The starting design is a 63-residue minibinder against LptC, the periplasmic protein of the lipopolysaccharide export ABC transporter, here from Betaproteobacteria. All structures and binding outcomes below are computed predictions, and none comes from an assay.

Target sequence: MQATYRLYPIIAVALLAAASIWLERLTREPDSVAAPSANTAPDFIAEQTRIVGFGKDGRQRYALVAERMTHYPDTDITQVEHPRLEITSGERLLEIRANQGEVSAGGERVDFSGKVEAQREGDPGQVGMTFAAEQLAVWPEEHRAESTVPVRLTQGQTTALANGLRADNLFGTLDLIGQARVNIPRRQGNTP

Starting design: GLHLYDDSEEIDASSIRIDFENPSLIAKINGEYYFLKLYMDKDDLKFDSEDNEAAIAAKLAAN

Structure prediction before any mutation:
């Protein structure tokens, strides 16, 4: 009985101490007003949208198509649903599709995720290259792409697997990183 | 490693660089680099054992 009764004052003092600590944090850091992101809501949503990028020569360099685009002004990030990005350089076309994507501030980079598939066309009559992974980052203006997850590529009868990828020149050069495996068909011979 | 099959080559490495424009492959196997000449036959990147005999022989002897 007495022990229980005397615990109430101890509990009360503990609550006061906690409140004092909380108040001290408020006054000591009037802070910073750790500025809550004042506006996390999107400023526009567009459906069935196409964005086109042009070079200085007036020719289309890339196009991004999506079922929905949502732009967030605080971060200048755009979320895209079911994106398809087309990048053109000369006669080479790279197409990238995914379940979702995120366009960075300034539009320099697109992060694709969810069943990412890329296809590059070769010269007329060539079998194109295909790429599949769950993630791919693309820099459209630099013709560069990177993945940090398992990737699969196919070009003709050549197949390649790895735990990561760096690609340059619209998949003209590949660095397969981590447990890389490539299977290449052998030359048939000079007959008939 | 480099594995020879009837109609293909399999290359397993910690990293592999493929160049489709100057057809070639560089594999890093056990901290060492191996260069393989490739060629483009229409749509296919292909491997020719005769173009790479020294690299194949060195790898087989090392295993």
């Amino acid at each position: 009985m007495q022990a229980t009764y005397r615990l109430y004052p101890i509990i009360a003092v503990a609550l006061l101490a906690a409140a004092s600590i909380w108040l001290e944090r408020l006054t000591r850091e009037p802070d910073s007003v750790a500025a809550p992101s004042a506006n996390t809501a999107p400023d526009f949503i567009a459906e069935q949208t196409r964005i086109v990028g042009f070079g200085k020569d007036g020719r289309q360099r890339y196009a991004l198509v999506a079922e929905r685009m949502t732009h967030y002004p605080d971060t200048d990030i755009t979320q895209v649903e079911h994106p398809r990005l087309e990048i053109t350089s000369g006669e080479r076309l790279l197409e990238i599709r995914a379940n979702q994507g995120e366009v960075s501030a300034g539009g320099e980079r697109v992060d694709f995720s969810g069943k990412v598939e890329a296809q590059r066309e070769g010269d007329p009559g060539q079998v194109g290259m295909t790429f599949a992974a769950e993630q791919l980052a693309v820099w459209p203006e630099e013709h560069r792409a990177e993945s940090t997850v398992p990737v699969r590529l196919t070009q003709g009868q050549t197949t390649a697997l790895a735990n990561g990828l760096r690609a340059d020149n619209l998949f003209g050069t590949l660095d397969l990183i981590g447990q890389a495996r490539v299977n290449i068909p052998r030359r048939q011979g000079n007959t008939p | 490693g480099l594995h020879l099959y009837d109609d293909s080559e399999e290359i397993d490495a910690s990293s592999i660089r493929i160049d489709f424009e100057n057809p070639s492959l560089i594999a890093k196997i056990n901290g060492e680099y191996y260069f393989l000449k490739l060629y483009m036959d229409k749509d296919d990147l292909k491997f020719d054992s005769e173009d790479n005999e020294a690299a194949i022989a060195a790898k087989l002897a090392a295993n």

The binder's second strand runs alongside the target's stretch from Leu174 to Ile184, joined to it by backbone hydrogen bonds. Binder Ile16, Ile18 and Phe20 cover a nonpolar surface that includes target Met129, Leu174, Leu176 and Val182. Nearby, binder Asp12, Arg17 and Glu21 form salt bridges with target Arg181, Asp175 and Arg92, respectively. A binder loop spanning Leu38 to Asp48 adds contacts around target Gln155 and from Ile184 to Arg187.

Each trial makes one mutation in the reference, the best design so far, which at first is the starting design.

## Trial 1: E9M

Binder Glu9, in the second strand, pairs its backbone with target Ile184 and forms a salt bridge with target Arg186. What happens when it becomes methionine?

Prediction: The mutation is predicted to be beneficial, and E9M is carried forward. The backbone bond survives and the salt bridge goes, while binder Asp6 gains a backbone hydrogen bond to Arg186 and some packing shifts elsewhere. Position 9 lies in a very acidic stretch of the binder, so removing a negative charge may relieve enough repulsion to outweigh the lost bridge.

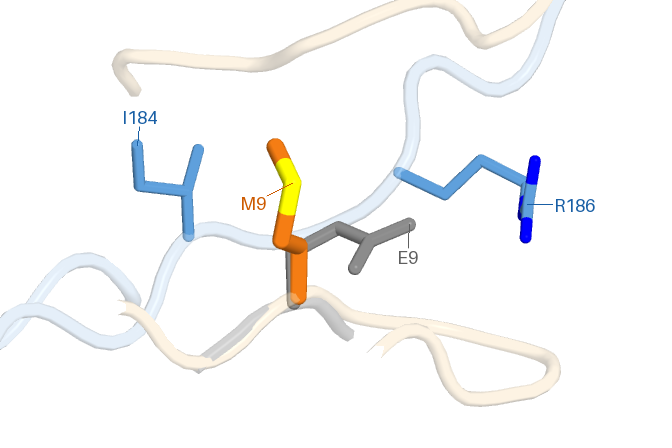
E9M beside target Ile184 and Arg186, with the old side chain in gray, the new one in orange and target residues in blue. Each close-up shows one of several predicted models, with close polar atoms joined by dashes; the text follows the consensus of the predictions, so the two can differ.

## Trial 2: F47R

Phe47, in a binder loop, rests against target Ile184, Pro185 and Arg186 and makes backbone hydrogen bonds with Pro185 and Arg187. How does arginine fare in its place?

Prediction: Predicted binding is greatly reduced, and the reference keeps Phe47. Arg47 has no lasting contact with the target, and binder Leu38 also loses its hold on Ile184. A positive side chain is probably ill suited to a nonpolar patch bordered by target arginines, and the backbone bonds at this position disappear along with the packing.

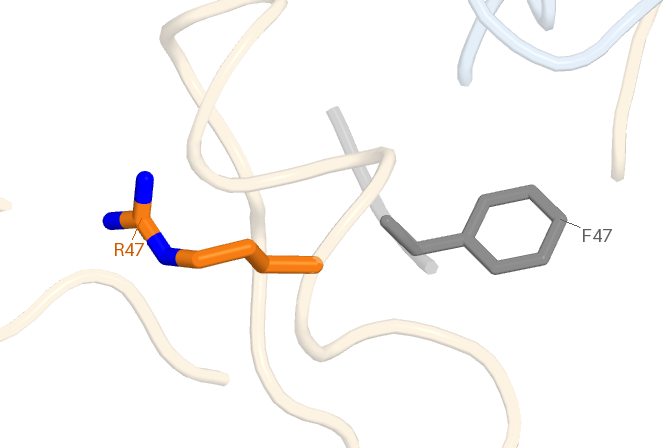
F47R, with the old binder superimposed on the new pose and no target residue near enough to be drawn.

## Trial 3: D44G

In the same loop, binder Asp44 lies against target Gly156 and hydrogen-bonds to the backbone of target Gln157. What does removing its side chain do?

Prediction: The glycine variant is a better predicted binder and becomes the reference. Gly44 itself only grazes target Val127 and Gln155. However, binder Met40 now packs against target Gln126 and Gln155, and binder Lys42 pairs its backbone with Val127. Glycine allows backbone angles that other residues disfavor, which may let the neighboring part of the loop settle onto the target.

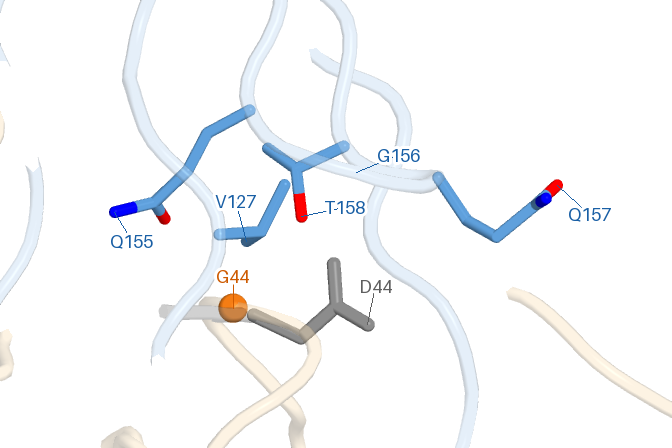
D44G with target Val127, Gln155, Gly156, Gln157 and Thr158.

## Trial 4: S14E

Ser14, in the binder's second strand, shares a backbone hydrogen bond with Gly178 in a target loop. What is the effect of a longer, negatively charged glutamate?

Prediction: The mutation is predicted to be neutral, so Ser14 stays. Glu14 makes the same bond to Gly178. Because that contact uses main-chain atoms, it plausibly works equally well with either side chain.

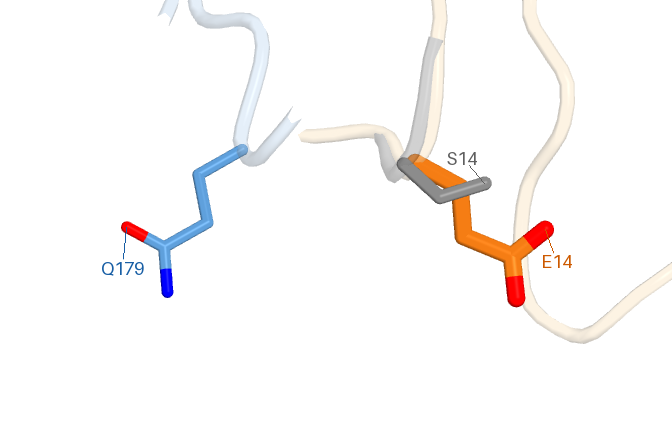
S14E next to target Gln179.

## Trial 5: I16W

Binder Ile16, further along that strand, pairs its backbone with target Leu176 and sits against Leu176, Ala180, Arg181 and Val182. How does tryptophan compare?

Prediction: The variant ranks far lower and is set aside. Trp16 keeps the backbone bond and still touches Leu176, Ala180 and Val182. On either side of it, though, binder Ser14 loses its bond to target Gly178 and binder Arg17 stops packing against target Asp175. The large ring system likely pries the paired strands apart locally, which suggests that size matters here as well as nonpolar character.

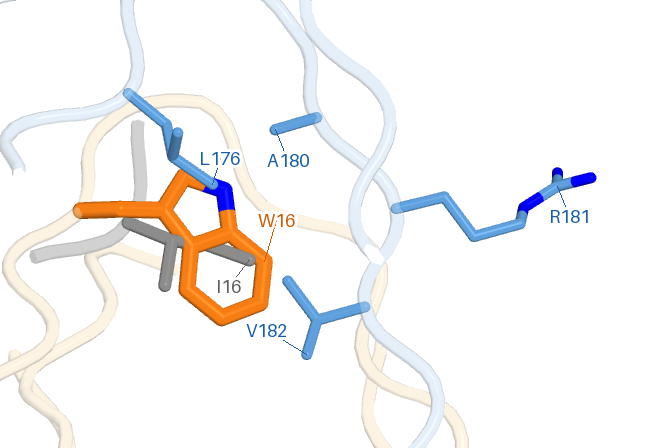
I16W among target Leu176, Ala180, Arg181 and Val182.

## Trial 6: I18V

Binder Ile18 continues the strand pairing with target Leu174, and its side chain meets target Leu176 and Val182. What follows from shortening it by one carbon to valine?

Prediction: Predicted binding is essentially unchanged, and the reference retains Ile18. Val18 holds the backbone bond but no longer packs against Leu176 or Val182. That extra reach seems to count for little, perhaps because valine, another branched residue that favors strands, supports the pairing just as well.

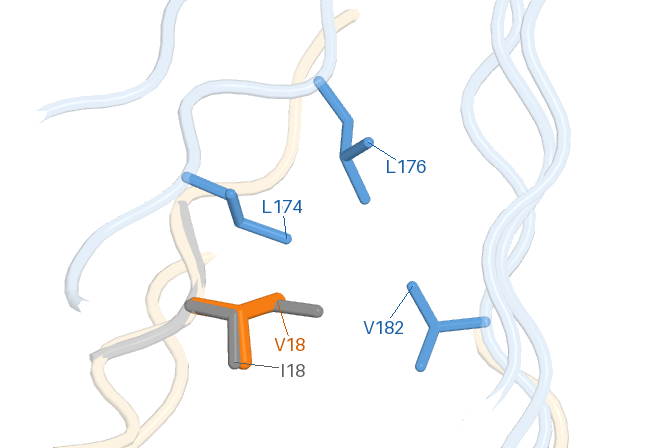
I18V with target Leu174, Leu176 and Val182.

## Trial 7: K42E

Lys42, in the binder's loop, is hydrogen-bonded to target Val127, backbone to backbone. Does reversing its charge with glutamate make a difference?

Prediction: The variant ranks about level with the reference and is not carried forward. Glu42 preserves the bond to Val127. Since opposite charges fare alike, this position probably contributes mainly through its backbone.

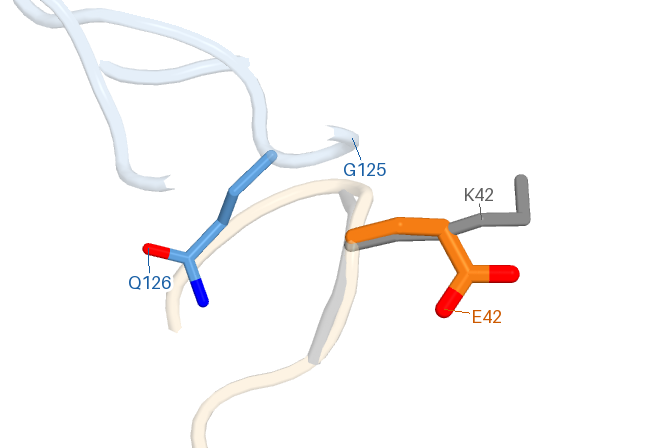
K42E near target Gly125 and Gln126.

## Trial 8: I11V

Ile11, in the binder's second strand, pairs its backbone with target Val182. What does the smaller valine do here?

Prediction: The predicted effect is neutral, and Ile11 remains. Val11 pairs with Val182 in the same way. The two residues have similar shapes and strand preferences, and the missing methyl group apparently adds little to the interface.

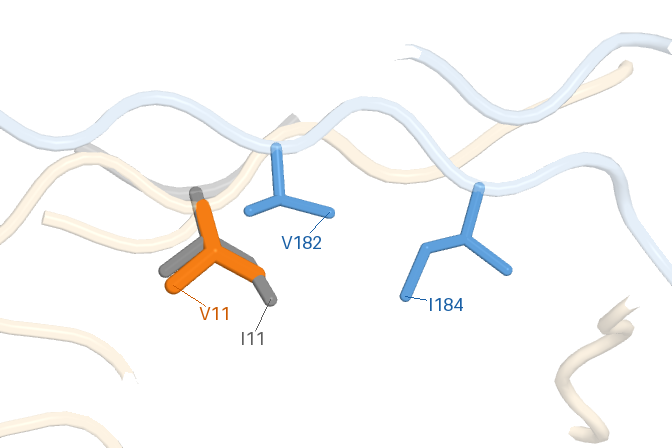
I11V alongside target Val182 and Ile184.

## Trial 9: F47M

Binder Phe47 covers target Ile184, Pro185 and Arg186 while its backbone bonds to Pro185 and Arg187. What if methionine replaces the aromatic side chain?

Prediction: Predicted binding stays about the same, leaving Phe47 in the reference. Met47 keeps the backbone bonds and the packing on Arg186, though not that on Ile184 or Pro185. Elsewhere, binder Ser8 gains a hydrogen bond to target Asn183, while binder Asp6 and Lys46 lose contacts with Arg186 and Arg187, respectively. Taken with F47R, this suggests that a nonpolar side chain keeps the loop seated and that it need not be aromatic.

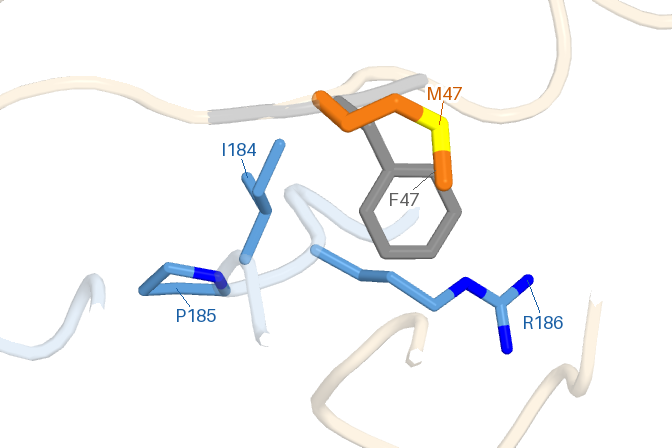
F47M with target Ile184, Pro185 and Arg186.

## Trial 10: K46W

The adjacent binder residue, Lys46, leans on target Pro185 and Arg187. How does a bulky tryptophan affect this part of the loop?

Prediction: The variant is neither a better nor a poorer predicted binder, so Lys46 is kept. Trp46 touches the same target residues, while binder Asp6 loses its bond to target Arg186 and binder Tyr39 its packing on Arg187. Unlike position 16, this site appears to have room for a large ring, although filling it brings no net gain.

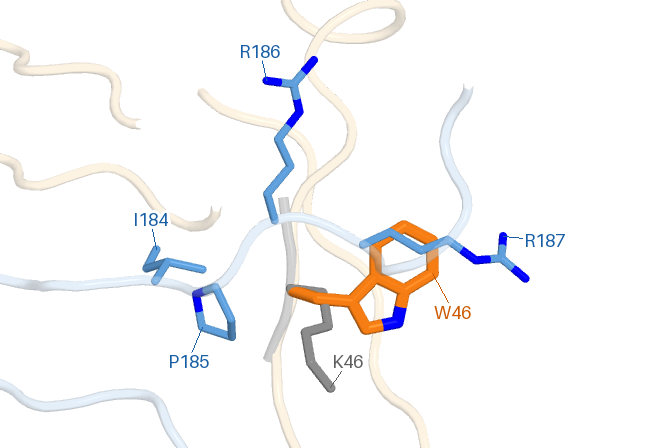
K46W beside target Ile184, Pro185, Arg186 and Arg187.

## Trial 11: D43T

Binder Asp43, also in the loop, only brushes target Val127, Gln155, Gly156 and Gln157. What comes of exchanging it for uncharged threonine?

Prediction: D43T is predicted to be neutral and is not adopted. Thr43 has equally faint contact with the same residues. Neither side chain seems engaged closely enough for its charge or shape to matter much.

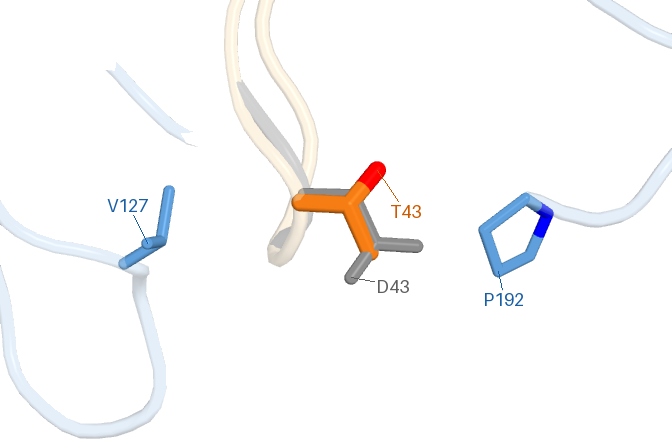
D43T with target Val127 and Pro192.

## Trial 12: F20M

Just past the binder's second strand, Phe20 packs against target Met129, Gln155, Gly172 and Leu174 and pairs its backbone with Gly172. How does methionine perform there?

Prediction: The ranking barely moves, and Phe20 stays. Met20 retains the backbone bond and the packing against Gly172 and Leu174, but loses Met129 and Gln155. Binder Ile18 also stops packing against target Leu176. A flexible nonpolar chain may cover enough of this surface, although the contacts do not show why these losses cost so little.

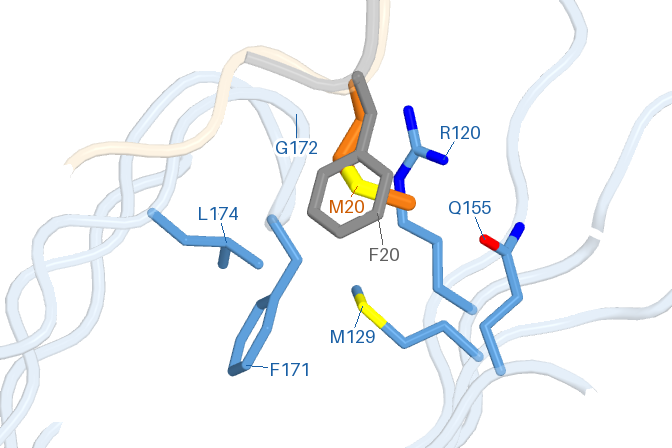
F20M among target Arg120, Met129, Gln155, Phe171, Gly172 and Leu174.

## Trial 13: D41N

Asp41, in the binder's loop, makes only glancing contact with target Gln126. What happens when its acid group becomes the amide of asparagine?

Prediction: Predicted binding is effectively unchanged, so the reference keeps Asp41. Asn41 gains a backbone hydrogen bond to Gln126. A polar bond between loops may offer little net benefit when its partners could otherwise bond to water.

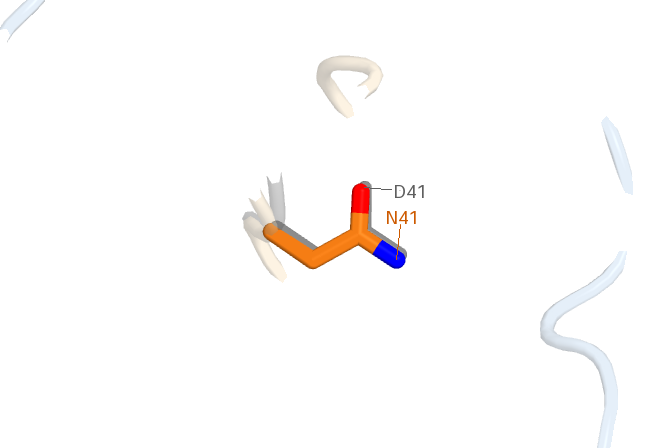
D41N, with no target residue close enough to appear.

## Trial 14: M9T

Binder Met9, present since trial 1, pairs its backbone with target Ile184. How does the shorter, polar threonine compare?

Prediction: The two rank about equally, and Met9 is retained. Thr9 keeps the pairing, although binder Tyr5 and Asp6 lose their bonds to target Arg186 and binder Met40 its packing on target Gln126. Since threonine roughly matches methionine, the benefit of E9M probably owes more to removing glutamate than to adding a long nonpolar chain.

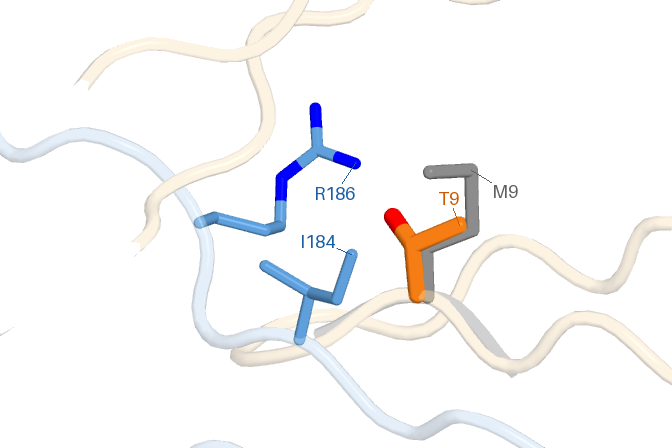
M9T next to target Ile184 and Arg186.

## Trial 15: K59M

Lys59 sits in the binder's helix and has no persistent contact with the target. What is the effect of changing it to methionine?

Prediction: Predicted binding is improved, and K59M joins the reference. Met59 also lacks a stable target contact, and the only contact gained is elsewhere, where binder Met9 now packs against target Ile184. The contacts do not explain the result well. An indirect effect on the binder's own fold is possible.

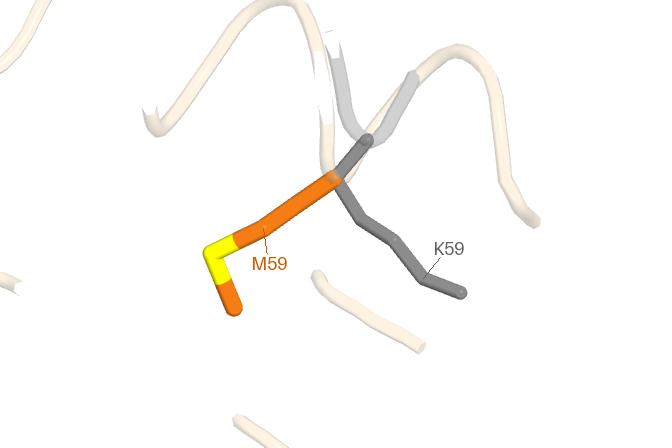
K59M, with no target residue within drawing range.

## Which design ranks highest?

The best design combines E9M, D44G and K59M. It is a far better predicted binder than the starting design, and its interface is modelled with confidence.

Final design: GLHLYDDSMEIDASSIRIDFENPSLIAKINGEYYFLKLYMDKDGLKFDSEDNEAAIAAMLAAN

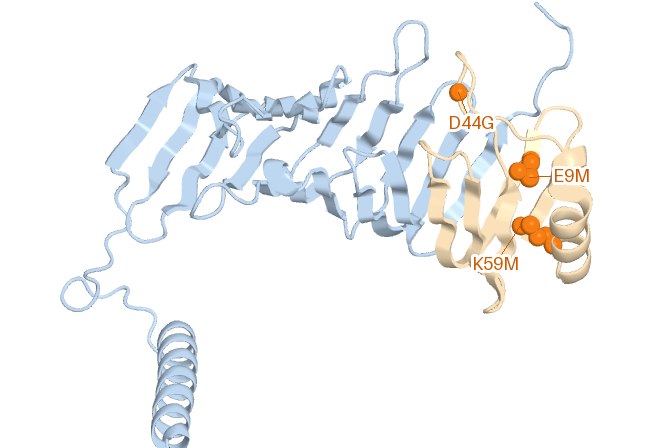
The whole final complex, with the target in pale blue, the binder in pale orange and the side chains from E9M, D44G and K59M as orange spheres.

## What does this target want from a binder?

The predictions favor a binder whose residues 9 to 20 pair, backbone to backbone, with the target between Gly172 and Ile184. Binder position 16 suits a compact nonpolar residue such as isoleucine against target Leu176, Ala180 and Val182. Isoleucine or valine serves at positions 11 and 18, and phenylalanine or methionine at 20. Salt bridges from binder Asp12, Arg17 and Glu21 persist in the best design, though no trial tests them.

The binder's loop supplies the other main grip. Here the predictions favor phenylalanine or methionine at position 47, beside target Ile184 to Arg187, and glycine over aspartate at 44. Positions 41, 42, 43 and 46 tolerate the mutations tried, as does strand position 14. An uncharged residue is preferred to glutamate at position 9, even at the cost of a salt bridge, and methionine is preferred to lysine at 59, away from the interface.

The choices to avoid, according to the predictions, are a side chain as bulky as tryptophan at binder position 16 and a positively charged arginine at position 47.